A nanobody against a RidA family protein

An arginine on one of the target's helices marked this site, with a pair of prolines just before it and a lysine-bearing loop nearby. The target was a RidA family protein, and the binder was a 122-residue nanobody (VHH). All structures and binding outcomes here were estimated by computation, and none was measured.

Target: MKNIIHDIGVASQIGKYSDAVEAPSTSRLLFLSGTPGLTSDGHLPESFEGQAEQAWRNILALLERAAMGPEHLVKISQYLIRPEDISRYPPIRAKWLGDHRPASMLVVIPALVRPDFLIEIEAFAVAPR

Starting nanobody: QVQLQESGGGLVQAGGSLRLSCAASGNISGLNWMGWYRQAPGKERELVAGILNDGSTFYADSVKGRFTISRDNAKNTVYLQMNSLKPEDTAVYYCAVIIIRGYSADSYDAYWGQGTQVTVSS

Folding the sequences together gives this model.
């Protein structure tokens, strides 16, 4: 069974994502904790672009651990700190996500858990059993 | 539709310089990003440098201080001046143009060049 995209016309007014994605009850589920642009040994790039690149690399590494890829993402939530970074994000997002259109939220919030984190990404993925 | 024409690649000795150009044809009005990615054999494509049409720039740490990105908004052309080249800079370099259509980072159209080979010999 394939995922079902539900479209009510709101997402199409905004961007390249789906209004909703419904997964079959027989899917195996992967819940990815929010990840900042931090490496496993604690290195944090200084730039927004560097942190966004690393955050996506962490997501892809977790997907790979579960034998999944970016095509299996069904929901992403992208938390930014600075409004000016919104226009810097598309080159990274386009590279890692390609034409895949999970359900998506992107917001600018006052702070993340560490003041030097500029982005954090939370995700959900599904695959057939 | 946006078409990209890249030029300026080639073979150069370590320590040398090259200048890449990428001209965009078609409508790229509004907020847009132009930039360069590179991909060496067996490696993932990496973002090298980017520039928004307001002049704001980004450089990967591996090229900072050696590469300079610039753009001519009247010609819709982006340039990458690559100085002090090293063998590790050897890759296919891809131009990209991203037209940003709104406040959401998923509201964009992305266009990719064919790539130009840069080879830095020691």
């Amino acid at each position: 069974m394939k995922n079902i995209i539900h479209d009510i016309g709101v997402a199409s007014q905004i961007g390249k994502y789906s209004d909703a994605v419904e997964a079959p009850s027989t899917s195996r589920l992967l819940f990815l904790s929010g990840t900042p642009g931090l490496t496993s040994d604690g290195h944090l790039p200084e730039s927004f672009e560097g942190q966004a690149e690393q955050a996506w690399r962490n997501i892809l590494a977790l997907l790979e651990r579960a034998a999944m890829g970016p095509e299996h993402l069904v929901k992403i939530s992208q938390y930014l700190i600075r409004p000016e970074d919104i226009s810097r994000y598309p080159p990274i997002r386009a590279k890692w996500l390609g034409d895949h259109r999970p359900a998506s939220m992107l917001v600018v919030i006052p702070a993340l858990v560490r003041p030097d984190f500029l982005i954090e990404i939370e995700a959900f993925a599904v695959a057939p059993r | 539709q946006v078409q990209l024409q890249e030029s300026g690649g080639g073979l150069v000795q370590a320590g040398g310089s090259l200048r890449l150009s990428c001209a965009a044809s078609g409508n790229i009005s509004g907020l847009n990003w132009m930039g360069w990615y590179r991909q060496a054999p067996g490696k993932e494509r990496e973002l090298v440098a980017g520039i928004l049409n307001d002049g704001s720039t980004f450089y990967a740490d591996s090229v900072k201080g050696r590469f300079t990105i610039s753009r001519d908004n009247a010609k819709n052309t982006v340039y990458l001046q690559m100085n002090s080249l090293k063998p590790e800079d050897t890759a296919v370099y891809y131009c990209a143009v991203i037209i940003i259509r709104g406040y959401s980072a998923d509201s964009y159209d992305a266009y990719w060049g064919q790539g130009t080979q840069v080879t830095v010999s020691s």

Residues are numbered sequentially along each chain, without an antibody numbering scheme. In the starting model, the binder's CDR3 lay across target R93, P90, P91 and the K16 loop. CDR2 reached target S47 and E49, and the framework met K95 and R57. Each design added substitutions to the best binder so far, the incumbent, and was compared with it.

The first design was L52→F + F58→Y, both in CDR2. Binder L52 had grazed target S87, and F58 had rested on S47 and E49. Predicted affinity improved over the starting nanobody. F52 now lay against target S87 and R88, while Y58 kept the same partners. The larger ring at 52 may have filled spare room, though neither substitution was tested alone. Both were carried forward.

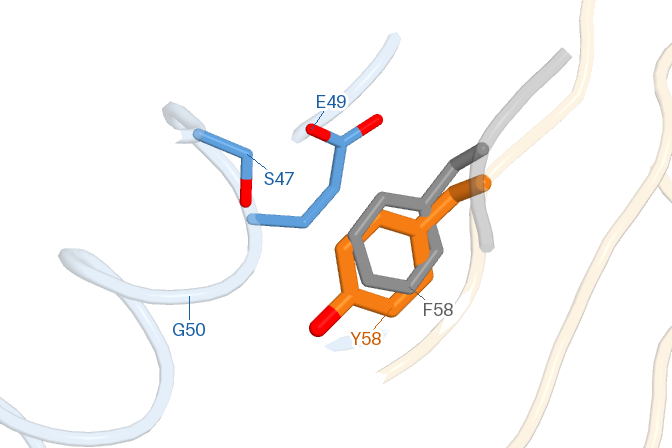
F58→Y beside target S47, E49 and G50, with the old side chain gray, the new one orange and target residues blue. Here and below, any dashes link polar atoms that lie close in one sampled model; the text goes by what most predictions agree on, which may be fewer bonds.

Y108→E changed a CDR3 tyrosine that lay against target K16, P90 and A94 and hydrogen-bonded to R93 and the A94 backbone. The model said this greatly weakened the interface. It found no reliable binding pose. Glutamate might seem suited to the nearby lysine and arginine, but it probably could not replace the ring's broad contact with proline and alanine.

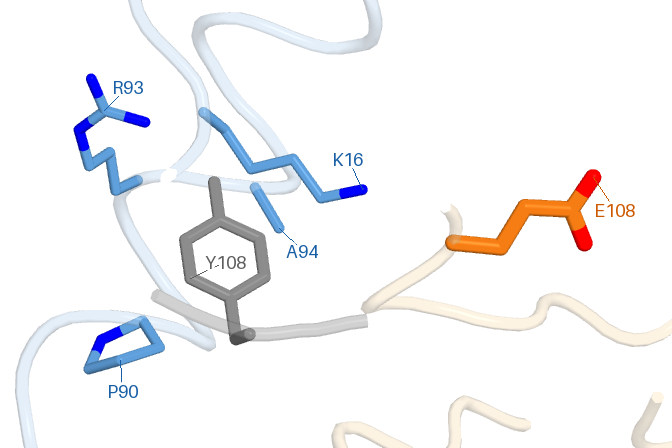
Y108→E, overlaid on the incumbent's pose, with target K16, P90, R93 and A94.

A105→E + S107→Y altered two small CDR3 residues. Binder A105 had nestled against target I86 and Y89, and S107 had hydrogen-bonded to the I14 backbone. The model suggested that affinity ended up far lower than before. The placement became uncertain. A charge against hydrophobic residues, or a bulky ring in serine's place, could have been responsible.

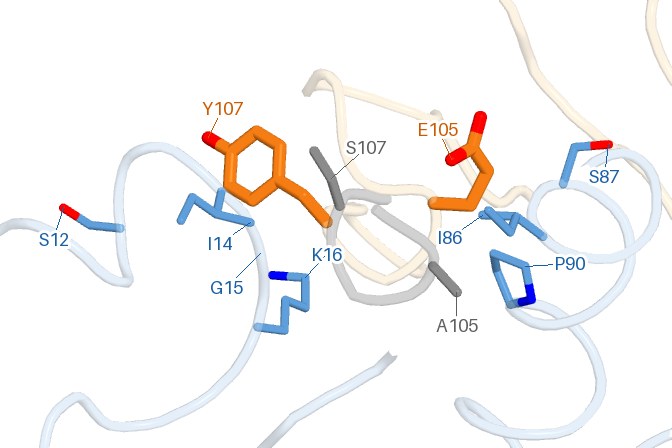
A105→E + S107→Y near target I14, K16, I86 and P90.

F52→Y + Y108→T added a hydroxyl to the ring on target S87 and R88 and shortened the residue spanning K16, P90 and A94. Incorporating them was predicted to reduce affinity sharply. No dependable pose emerged. Losing the tyrosine at 108 seemed the likelier cause, so this said little about tyrosine at 52.

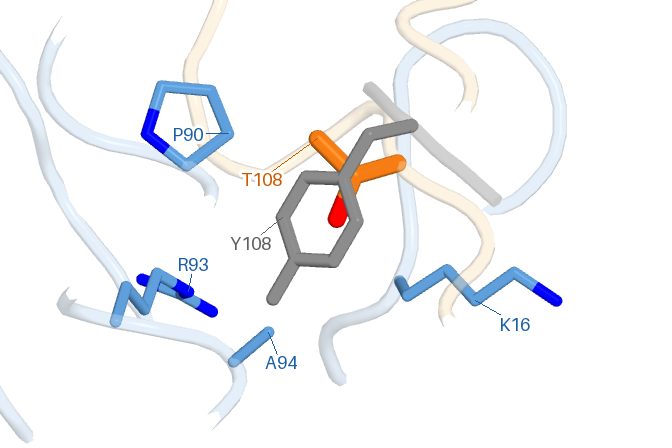
Y108→T with target K16, P90, R93 and A94.

In F52→S + Y103→H, binder F52 had covered target S87 and R88, while Y103 in CDR3 had only brushed I86. This variant's predicted engagement with the target faded badly. The model could not place it with confidence. Serine plausibly gave up the ring's packing, although the histidine may also have contributed.

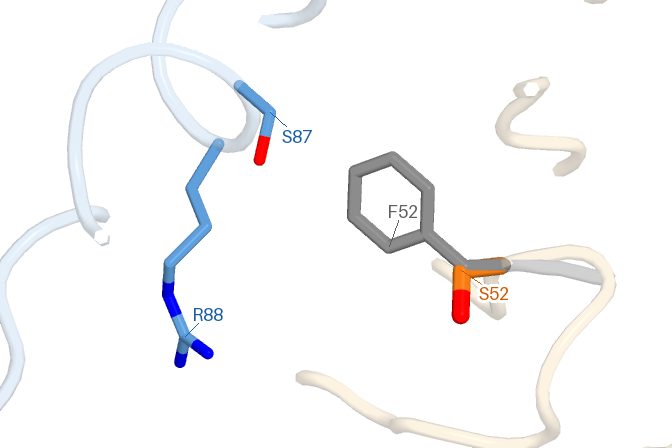
F52→S, overlaid on the incumbent's pose, with target S87 and R88.

Y58→W + I98→T + Y108→K touched three separate patches. Binder Y58 had sat on target S47 and E49, I98 in CDR3 on P91, and Y108 between K16 and A94. Predicted affinity declined steeply from the incumbent. There was no trustworthy pose. Lysine at 108 would have brought positive charge close to target K16 and R93, one of several possible explanations.

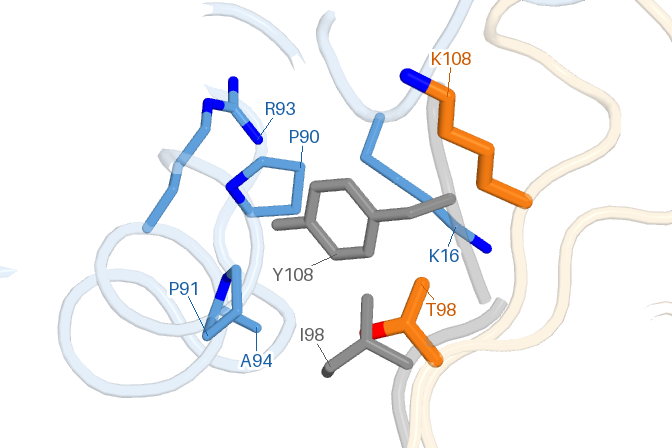
Y108→K and I98→T, overlaid on the incumbent's pose, with target K16, P90, P91, R93 and A94.

S107→I + Y108→S replaced neighbors that had hydrogen-bonded to the target's I14 backbone and to R93, respectively. According to the model, the interface was much weaker. Its geometry was left in doubt. Isoleucine lacked a hydroxyl and serine lacked a ring, so both contacts may have suffered.

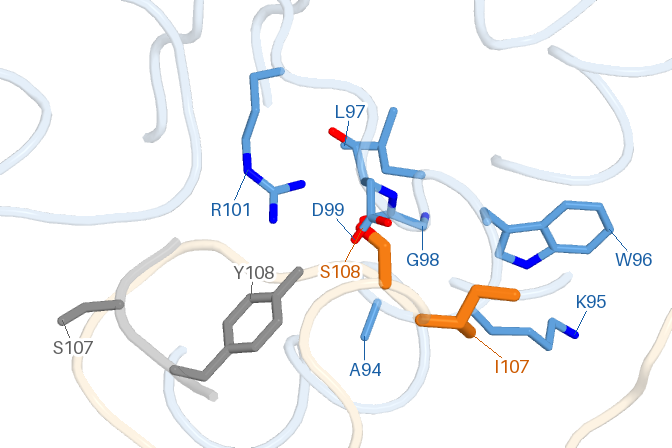
Y108→S + S107→I, overlaid on the incumbent's pose, with target residues A94 through D99 and R101.

I98→R changed only the binder isoleucine resting on target P91. The model put affinity far below its previous level. It settled on no convincing pose. A proline ring offers nonpolar surface and no charge partner, which probably made it a poor match for a long, charged arginine.

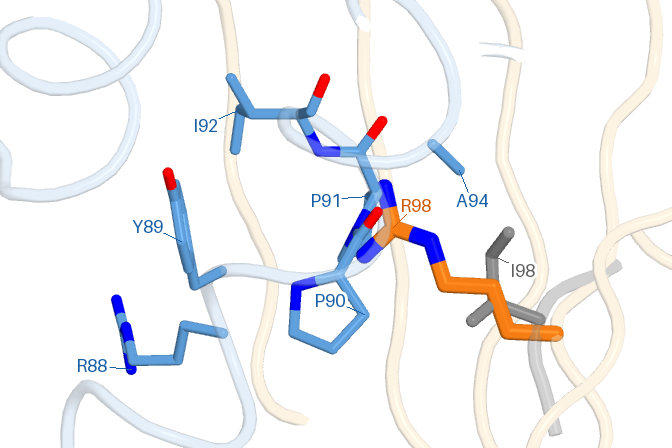
I98→R, overlaid on the incumbent's pose, with target R88, P90, P91 and A94.

Y108→H put a different aromatic ring in place of the tyrosine on target K16, P90, R93 and A94. The substitution was expected to cut affinity heavily. The pose was unreliable. Aromatic character alone was apparently insufficient, perhaps because histidine is smaller and cannot match the reach of tyrosine's hydroxyl.

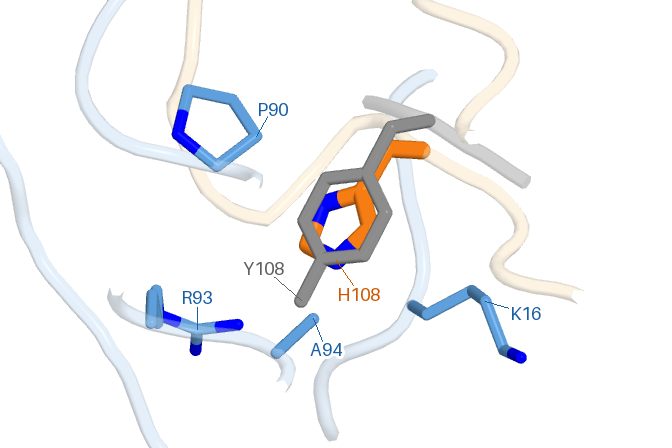
Y108→H with target K16, P90, R93 and A94.

D106→P + Y108→T replaced that tyrosine along with a CDR3 aspartate. Binder D106 had formed a salt bridge with target R93, touched G15 and Y17, and paired backbone to backbone with K16. Modelled engagement fell a long way. No clear pose remained. Proline has neither a charge nor a backbone NH, but the change at 108 might have been enough by itself.

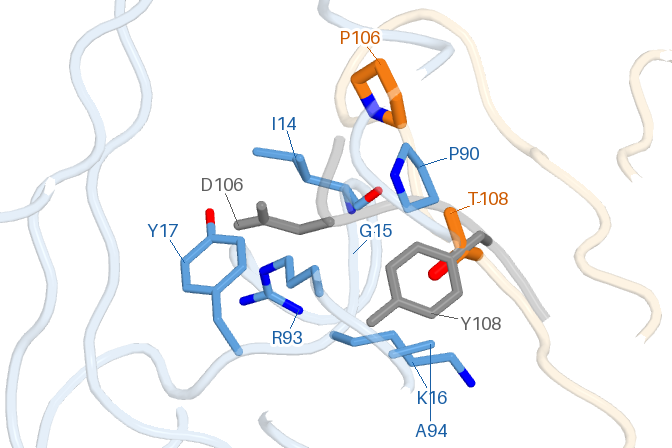
D106→P + Y108→T, overlaid on the incumbent's pose, with target K16, Y17, P90, R93 and A94.

I98→L + A105→M + A110→N all fell in CDR3. Binder I98 had contacted target P91, A105 had contacted I86 and Y89, and A110 had skimmed A94. The prediction was a large decline from the incumbent. The complex could not be modelled confidently. Methionine may have crowded alanine's space, but the three effects could not be separated.

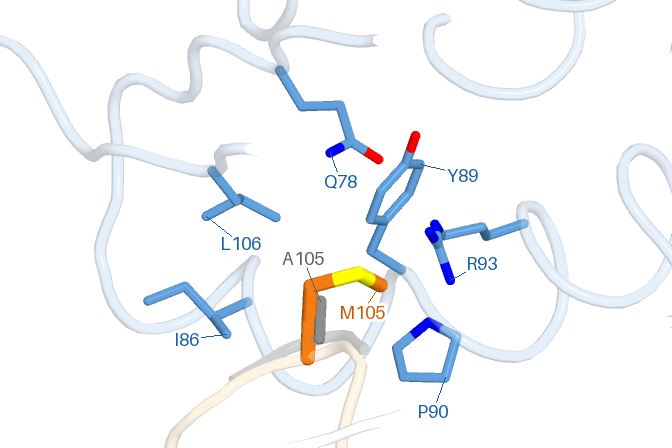
A105→M with target I86, Y89, P90, R93 and L106.

Y58→W + I98→L + S107→L changed the binder residues on target S47 and E49, on P91, and at the I14 backbone. The model indicated a severely weakened interface. It offered no credible pose. Leucine at 107 could not supply serine's side-chain hydrogen bond, though the larger ring at 58 or the altered branching at 98 might have mattered too.

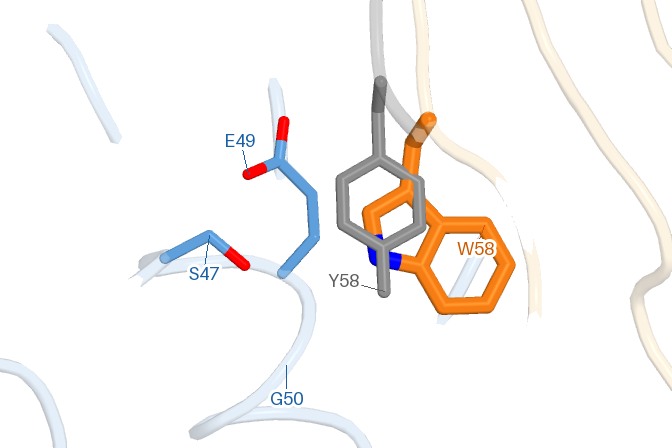
Y58→W with target S47, E49 and G50.

The next design was Y58→F + Y103→D + D106→Q. Binder Y58 had lain on target S47 and E49, Y103 had grazed I86, and D106 had held the salt bridge to R93. The model suggested higher affinity than before. F58 kept its contact with target E49, and D103 remained at the fringe of I86. Q106 retained the K16 backbone pairing, hydrogen-bonded to target R93 and S104, and reached target L106. Binder A105 also gained contact with target L106, and the backbone of framework L47 hydrogen-bonded to target E53. Glutamine's extra length may have offset the lost salt bridge, but no substitution was isolated. All three entered the incumbent.

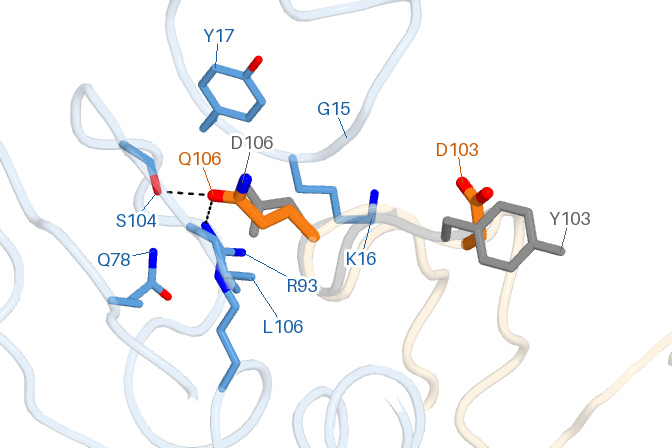
D106→Q and Y103→D, with target K16, Y17, Q78, R93, S104 and L106.

In F52→L + D103→Y + S104→Y, binder F52 had leaned on target R88. Binder D103 had lightly touched I86, and binder S104 had lightly touched I14 and I86. Incorporating these was predicted to lower affinity greatly. L52 only grazed target S87, Y103 stayed marginal, and binder L47 lost its hydrogen bond to E53. Binder Y104 and I100 gained packing on target I14 and S87, respectively. Losing the ring at 52 may have contributed, but the contacts did not explain so large a drop.

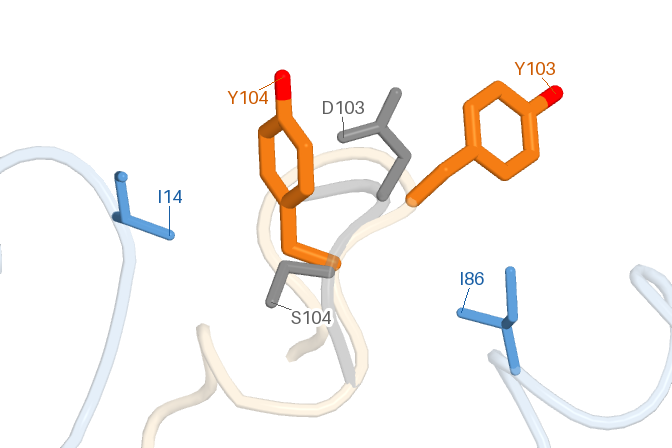
S104→Y and D103→Y with target I14 and I86.

Q106→E changed the binder glutamine that hydrogen-bonded to target R93 and S104 and touched G15, Y17 and L106. Predicted engagement with the target intensified. E106 restored the R93 salt bridge, kept the bonds to target S104 and the K16 backbone, and added a hydrogen bond to Q78. Glutamate appeared to combine aspartate's charge with glutamine's reach. It was carried forward.

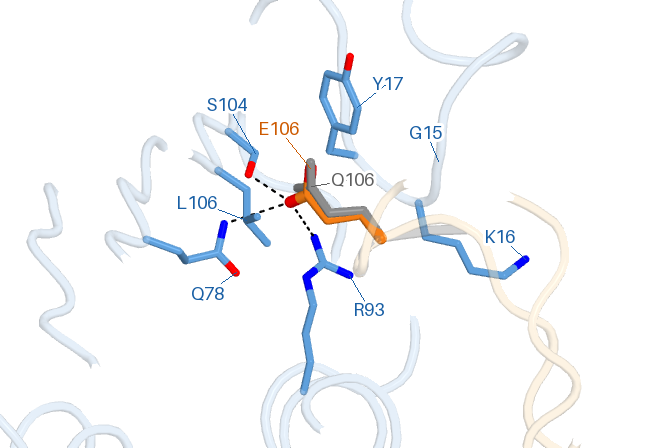
Q106→E with target K16, Y17, Q78, R93, S104 and L106.

Y108→E was then tried on this incumbent, whose tyrosine lay against target K16, P90, R93 and A94 and hydrogen-bonded to all but the proline. Predicted affinity dropped far below the incumbent's. The pose was again uncertain, suggesting that glutamate at 106 could not make up for the missing ring.

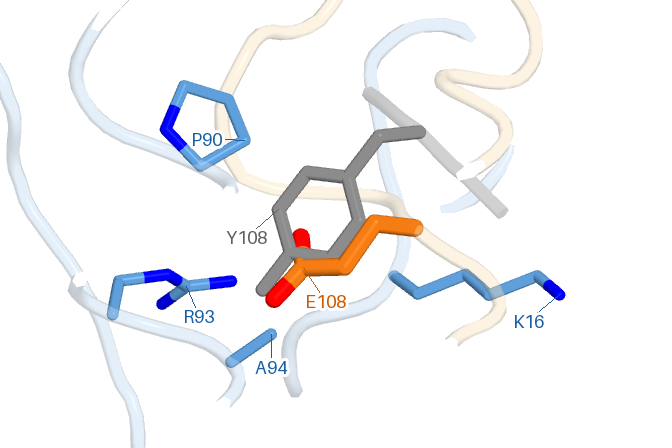
Y108→E with target K16, P90, R93 and A94.

The best design overall carried L52→F + Y103→D + D106→E relative to the start, with position 58 back at phenylalanine. Its predicted binding was far better than the starting nanobody's, and its interface was modelled with confidence.

Final nanobody: QVQLQESGGGLVQAGGSLRLSCAASGNISGLNWMGWYRQAPGKERELVAGIFNDGSTFYADSVKGRFTISRDNAKNTVYLQMNSLKPEDTAVYYCAVIIIRGDSAESYDAYWGQGTQVTVSS

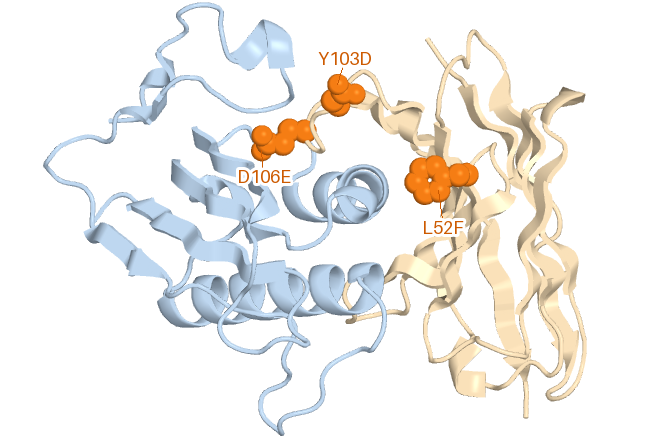
The final complex, with the target pale blue, the binder pale orange and side chains that differ from the start as orange spheres.

The predictions favored a CDR3 built around target R93 and the K16 loop. Binder position 106 did best with glutamate, long enough to reach target Q78 and L106 and charged to pair with R93. Position 108 called for tyrosine across target K16, P90 and A94. Glutamate and histidine there were each very costly alone, and every combination that removed the tyrosine also fared poorly. Position 98 favored isoleucine over arginine against target P91.

With less certainty, because these changes came in groups, the predictions favored phenylalanine at binder 52 against target S87 and R88, alanine at 105 beside I86 and Y89, and serine at 107 by the I14 backbone. Binder 58 accommodated phenylalanine or tyrosine, and 103 tyrosine or aspartate. Binder W33 on target P91, Y37 and R45 on K95, and D109 paired with K16 persisted but were never varied. The models argued against shrinking the rings at 52 and 108, enlarging binder residues 104, 105 and 107, or placing charge against the target's prolines.